The target is a TIGR03936 family radical SAM-associated protein from an Omnitrophica bacterium.

Target sequence: MVERIQLRVRFMKTGLMRYISHLDFVRLMHRVLRRAEIPYALTCGFNRHPKIKFGPALKLGKEGEVETTFFLASRVDADEFKKKMEGQLTNDIRIVDIFYEK

Starting minibinder: NDFLASLSPDDLSLLFSEGLRLALRALEQLQKAGASPAAIRRAERAVARAGKRKERRDRRRNPPELEAYEDFNQ

Modelled complex:
Amino acid sequence: MVERIQLRVRFMKTGLMRYISHLDFVRLMHRVLRRAEIPYALTCGFNRHPKIKFGPALKLGKEGEVETTFFLASRVDADEFKKKMEGQLTNDIRIVDIFYEK
Amino acid sequence: NDFLASLSPDDLSLLFSEGLRLALRALEQLQKAGASPAAIRRAERAVARAGKRKERRDRRRNPPELEAYEDFNQ
Repeated sequence: MVERIQLRVRFMKTGLMRYISHLDFVRLMHRVLRRAEIPYALTCGFNRHPKIKFGPALKLGKEGEVETTFFLASRVDADEFKKKMEGQLTNDIRIVDIFYEK
Repeated sequence: NDFLASLSPDDLSLLFSEGLRLALRALEQLQKAGASPAAIRRAERAVARAGKRKERRDRRRNPPELEAYEDFNQ
């Protein structure tokens, strides 16, 4: 298997974003990646989409953190990634930790 | 609610069903009126229920292959 570029990102969901479902959070992340022009990797198979690993879903209405791993086609400076992504999000979803997985 | 106005039309439509928006509007009205903490908590629970209804509806409409959006380690 070719080694993949994996960027770990912890999001904080607050405010009204506490009331969106995990499925909607996934869909939002797909849209935000495209709008931010992030060089994301695609999944294999018939219905190709950005390759993202999501950690445990939060209970609807709860404030908290969502762990993610973004698989990228090329490296992006972590601060640049944060700036680009948060530019496409409201203040109710922020990045509180970000690093490349070894 | 300035937050909803800050969303793009596409994001608003994706994330907030009409029922969810109505529940959020009702919560906002109670907050503006200075309603009791108990009334606010009841309205917040109503918002959460509306969010769950949207989630259940979306799952019924999504084909089983949509679980692949949550598939890890592909």

All structures and binding outcomes here are computed, not measured.

## Trial 1

Would mutating binder leucine 15 to arginine and glutamine 74 to leucine leave binding unaffected?

Result: No, predicted binding drops sharply, and the starting design remains the reference. There, Leu15 nestles among target Met17, Ile20, Asp24 and Leu28, while Gln74 rests on target Lys51. The variant cannot be placed reliably. Burying a charge in that largely hydrophobic patch is a plausible cause, though the mutations are not separated.

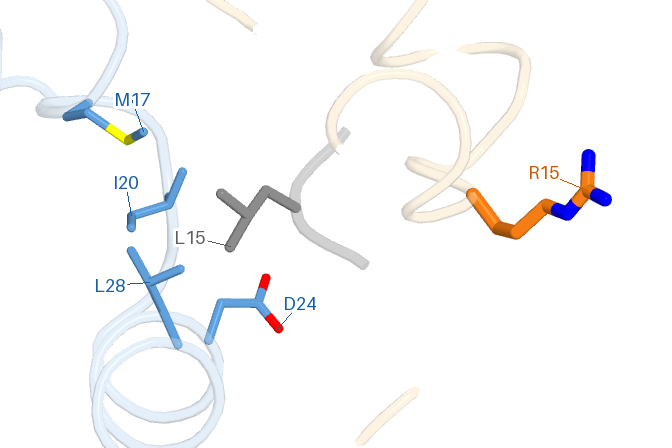
Leucine 15 to arginine, overlaid on the earlier pose, with the old side chain gray, the new orange, and target Met17, Ile20, Asp24 and Leu28 blue. Only one of the repeated predictions is pictured each time, with dashes for its possible hydrogen bonds; some don't hold up in repeat predictions, and the text doesn't count them.

## Trial 2

With valine 47 to aspartate and aspartate 58 to serine, how does the binder compare with the reference?

Result: It is predicted to bind far worse. In the reference, Val47 lies against target Tyr19, and Asp58 forms a salt bridge with target Arg27. The variant has no dependable pose; losing either the hydrophobic contact or the charge pair could contribute.

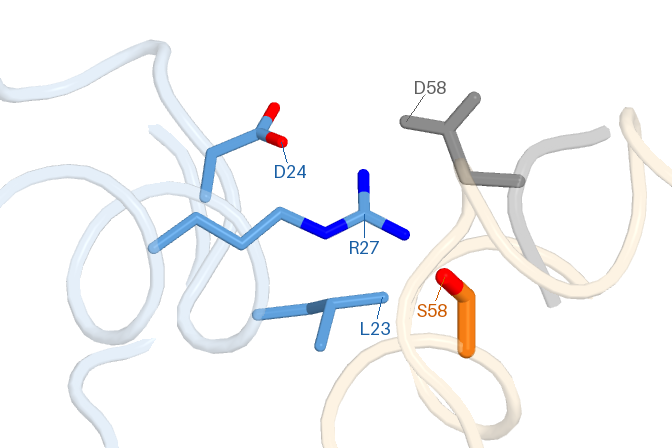
Aspartate 58 to serine, overlaid on the earlier pose, with target Leu23, Asp24 and Arg27.

## Trial 3

Should mutating binder glutamate 44 to methionine be avoided?

Result: Yes, modelled binding drops. Glu44 only grazes target Tyr19, and methionine merely brushes target Arg18 and Tyr19. Giving up a negative charge near that arginine, with little packing in return, may explain the loss.

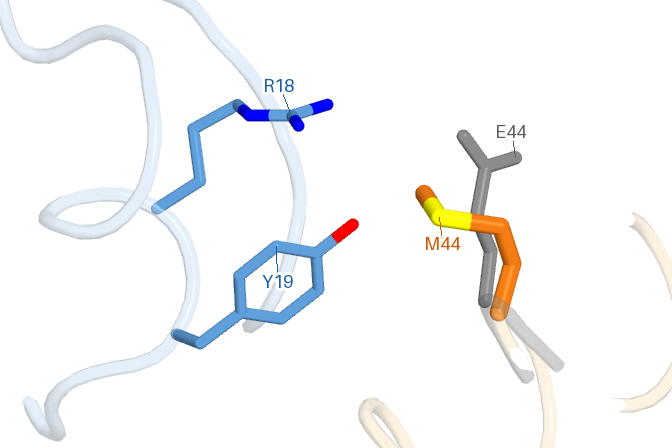
Glutamate 44 to methionine, with target Arg18 and Tyr19.

## Trial 4

Is binding diminished by mutating binder alanine 48 to leucine?

Result: No, predicted binding is enhanced, and this variant becomes the reference. Ala48, in helix 4, scarcely reaches target Tyr19 and Leu60, whereas leucine packs against both. The larger hydrophobic group probably fills spare room, outweighing a lost contact between binder Phe3 and target Thr90.

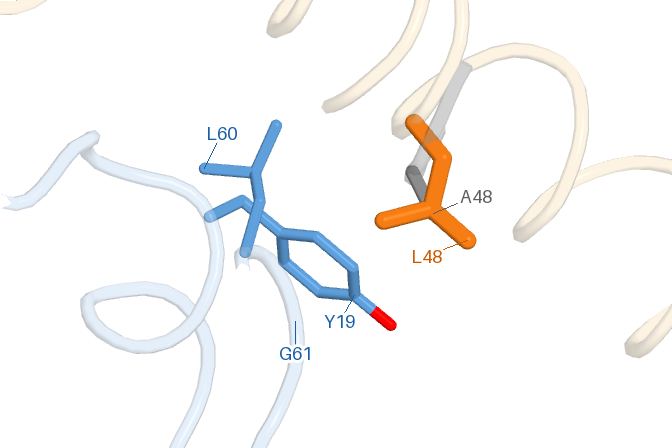
Alanine 48 to leucine, with target Tyr19, Leu60 and Gly61.

## Trial 5

What is the effect of mutating binder phenylalanine 3 to methionine and tyrosine 69 to histidine?

Result: Neutral, with computed binding about the same. Phe3 touches target Leu16, Met17 and Asp92; methionine keeps only Leu16. Histidine gives up Tyr69's contacts with target Val26, His30 and His49. The pose shifts and binder Leu7 gains target Met17, but it is unclear why the losses cost so little.

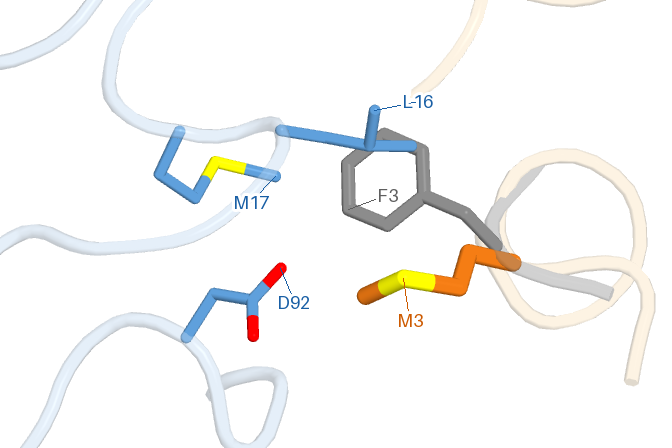
Phenylalanine 3 to methionine, with target Leu16, Met17 and Asp92.

## Trial 6

Does mutating binder leucine 66 to alanine improve binding, or is it a liability?

Result: Neither; the prediction is neutral. Leu66, in helix 5, leans on target Leu23 and Arg27, while alanine makes no lasting contact. That packing appears dispensable.

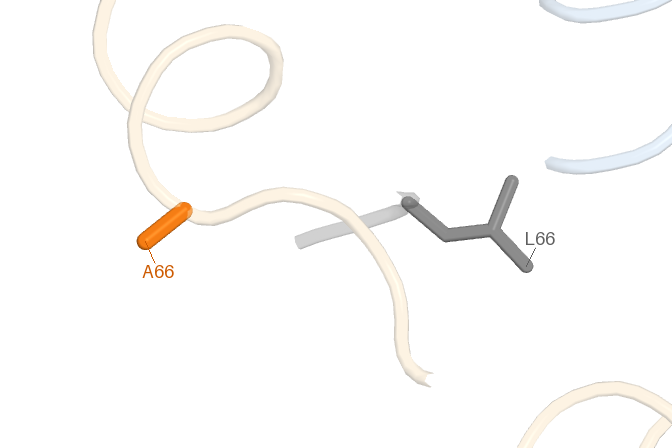
Leucine 66 to alanine, with the old binder overlaid on the new pose and no target residue close enough to draw.

## Trial 7

Would mutating binder arginine 59 to phenylalanine and glutamate 65 to glutamine leave binding unaffected?

Result: Yes, predicted binding is essentially unaffected. Phenylalanine settles against target Leu23, which Arg59 hardly reaches, while glutamine loosens Glu65's contact with target His49. The gain and loss may cancel.

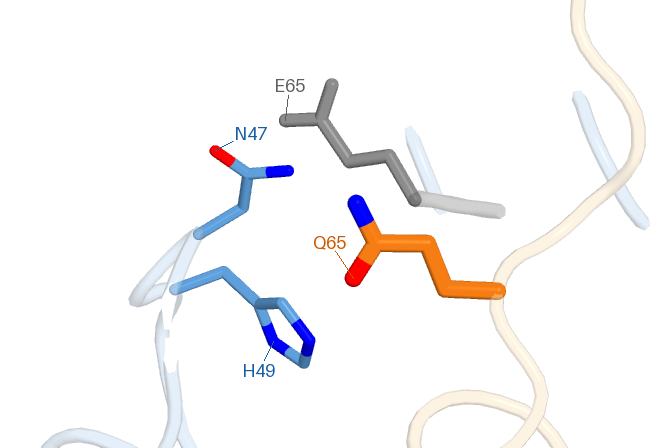
Glutamate 65 to glutamine, with target Asn47 and His49.

## Trial 8

Following glycine 51 to alanine, how does the binder compare with the reference?

Result: It is predicted to bind better and becomes the reference, keeping Leu48. Glycine only skims target Leu60, whereas alanine's methyl group meets both Tyr19 and Leu60. Binder Glu44 also gains a salt bridge with target Arg18. Alanine probably fills a small gap and may steady helix 4.

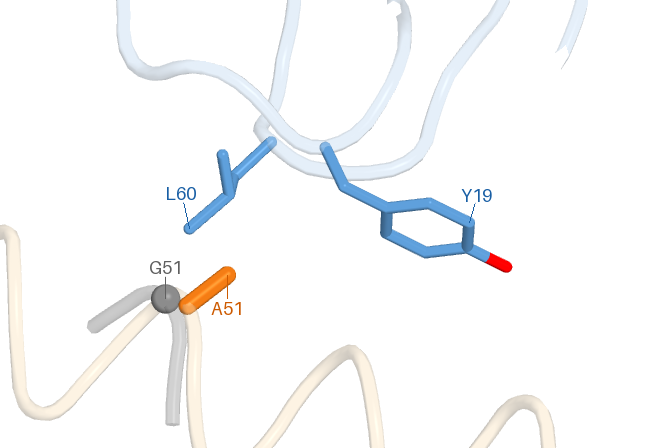
Glycine 51 to alanine, with target Tyr19 and Leu60.

## Trial 9

Should mutating binder aspartate 58 to serine on its own be avoided?

Result: Yes, computed binding drops. Asp58 pairs with target Arg27 but sits near the like-charged target Asp24. Serine makes a hydrogen bond to Asp24 and a backbone hydrogen bond with Arg27. These apparently cannot replace two lost salt bridges: Asp58's own, and binder Glu44's with target Arg18.

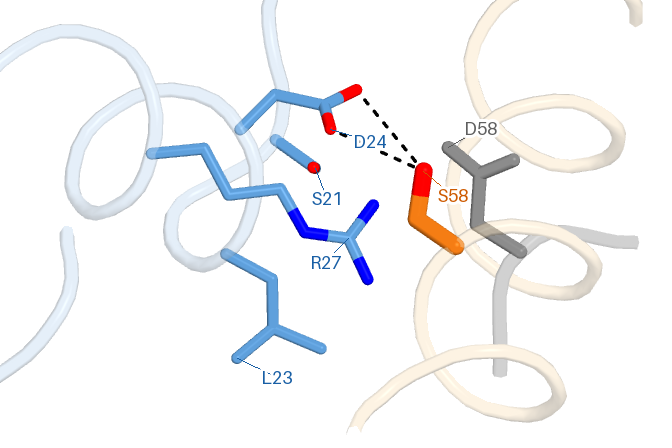
Aspartate 58 to serine, with target Ser21, Leu23, Asp24 and Arg27.

## Trial 10

Is binding diminished by mutating binder serine 8 to aspartate?

Result: No, modelled binding stays about level. This loop position goes from grazing target Arg35 to packing against it and forming a salt bridge. The extra charge pair may add little because binder Asp11 already engages that arginine.

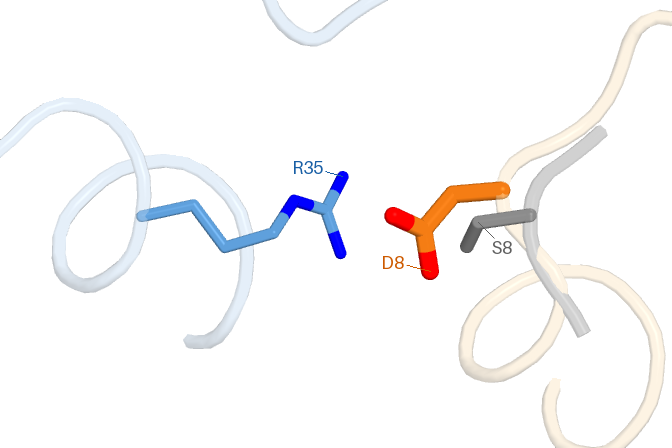
Serine 8 to aspartate, with target Arg35.

## Trial 11

How does mutating binder alanine 68 to glutamate affect binding?

Result: The predicted effect is neutral. Neither side chain at this helix 5 position holds a contact with the target. The bridge from binder Asp58 to target Arg27 disappears without evident cost, suggesting it is not always needed.

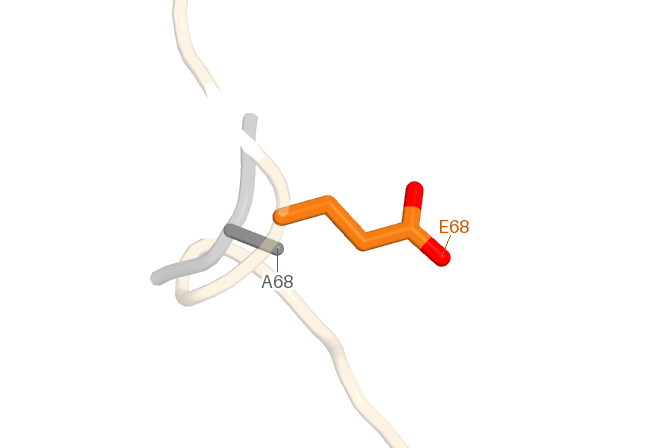
Alanine 68 to glutamate, with no target residue close enough to draw.

## Trial 12

Does combining binder alanine 38 to arginine with aspartate 58 to serine improve binding, or is it a liability?

Result: It is a predicted liability. Position 38 has no stable target contact before or after, while Ser58 trades the salt bridge with target Arg27 for hydrogen bonds. Since serine alone also fares worse, it is the likelier cause.

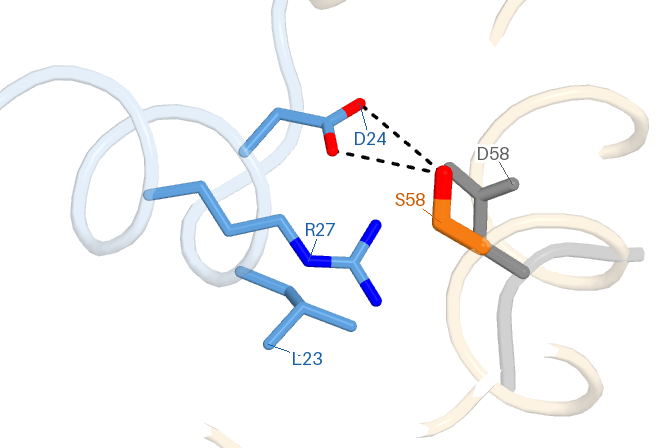
Aspartate 58 to serine, with target Leu23, Asp24 and Arg27.

## Trial 13

Would mutating binder leucine 15 to methionine and asparagine 73 to glutamine leave binding unaffected?

Result: No, binding is expected to drop. Methionine keeps leucine's target neighbours, and loop position 73 still only brushes the target. Binder Asp10 loses a backbone hydrogen bond with target Arg31. Branched leucine may fit better than flexible methionine, but the contacts do not settle the cause.

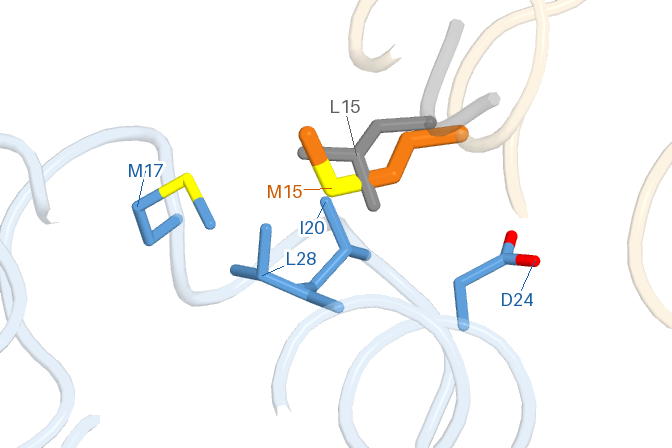
Leucine 15 to methionine, with target Met17, Ile20, Asp24 and Leu28.

## Trial 14

After leucine 7 to alanine and asparagine 73 to serine, how does the binder compare with the reference?

Result: Its computed binding is far worse. Alanine loses Leu7's packing against target Thr90, while position 73 grazes target Lys53 either way. The salt bridges to target Arg18 and Arg27 also vanish. Lost hydrophobic bulk at position 7 is a plausible cause, although neither mutation is tested alone.

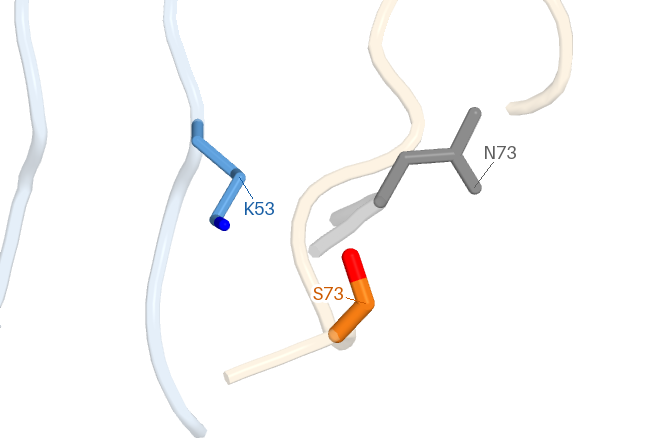
Asparagine 73 to serine, with target Lys53 and the old binder overlaid on the new pose.

## Trial 15

Should pairing binder leucine 20 to phenylalanine with aspartate 58 to serine be avoided?

Result: No, it boosts predicted binding, and both mutations join the reference. Leu20, in helix 3, hardly reaches target Tyr19, whereas phenylalanine's ring lies against it. Ser58 gives up the bridge to target Arg27, but contacts target Leu23 and hydrogen-bonds to Asp24. Because serine alone does worse against the same reference, the gain likely comes from Phe20, possibly in concert with Ser58.

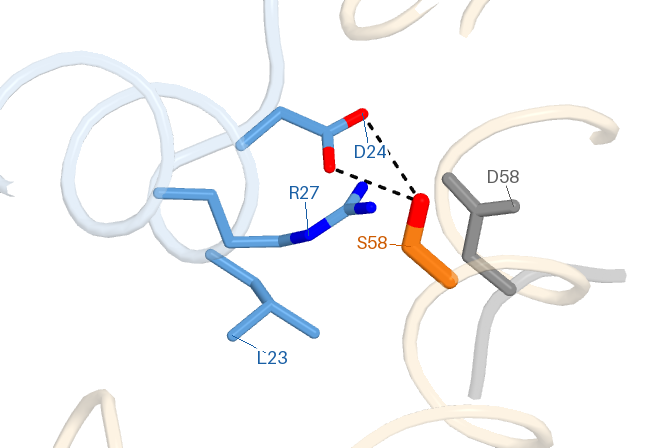
Aspartate 58 to serine, with target Leu23, Asp24 and Arg27.

## Trial 16

Is binding diminished by mutating binder asparagine 62 to alanine?

Result: No, modelled binding is comparable, and the reference stands. Loop residue Asn62 rests on target Arg27 and hydrogen-bonds to it; alanine only skims target Leu23 and Arg27. Binder Asp10 regains its backbone hydrogen bond with target Arg31, which may compensate.

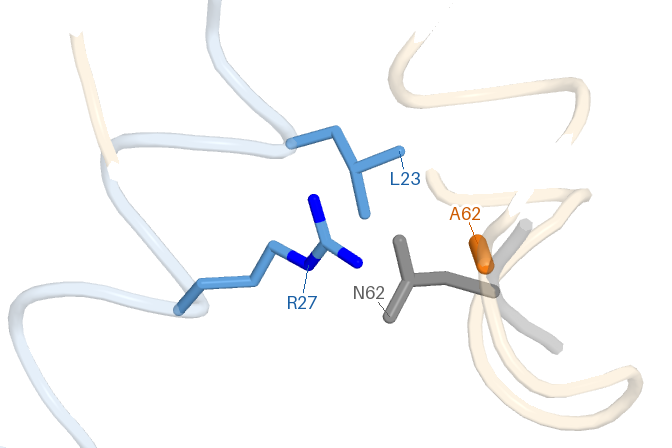
Asparagine 62 to alanine, with target Leu23 and Arg27.

## What does this target want?

The best design comes from trial 15 and is predicted to bind far better than the start, with a confidently modelled interface. It carries leucine 20 to phenylalanine, alanine 48 to leucine, glycine 51 to alanine and aspartate 58 to serine.

Final sequence: NDFLASLSPDDLSLLFSEGFRLALRALEQLQKAGASPAAIRRAERAVLRAAKRKERRSRRRNPPELEAYEDFNQ

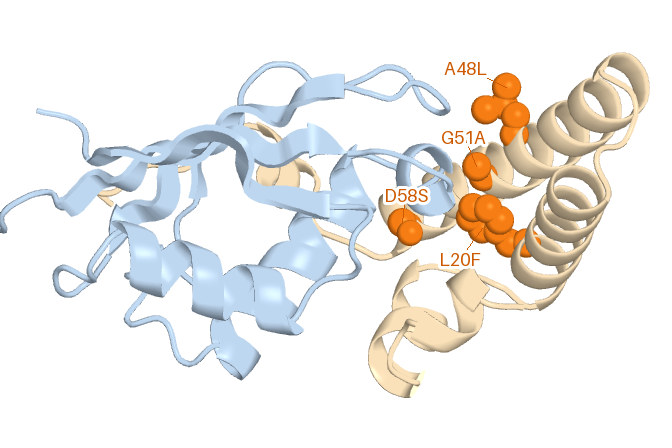
The final complex, with the target pale blue, the binder pale orange and the mutated side chains as orange spheres.

Above all, the predictions favour fuller hydrophobic packing around target Tyr19 and Leu60. Every improvement adds a contact there, through an aromatic ring at binder position 20, leucine at 48 or a small alanine at 51.

They also favour keeping binder Leu15 against target Met17, Ile20 and Leu28, binder Leu7 against target Thr90, and binder Val47 against target Tyr19, though this evidence comes from paired mutations. Glutamate suits binder position 44, near target Arg18.

The changes to avoid appear to be charges at binder positions 15 and 47, a shortened side chain at 7, and Ser58 without Phe20. Binder positions 8, 62, 66 and 68 tolerate the substitutions tried, with no predicted gain.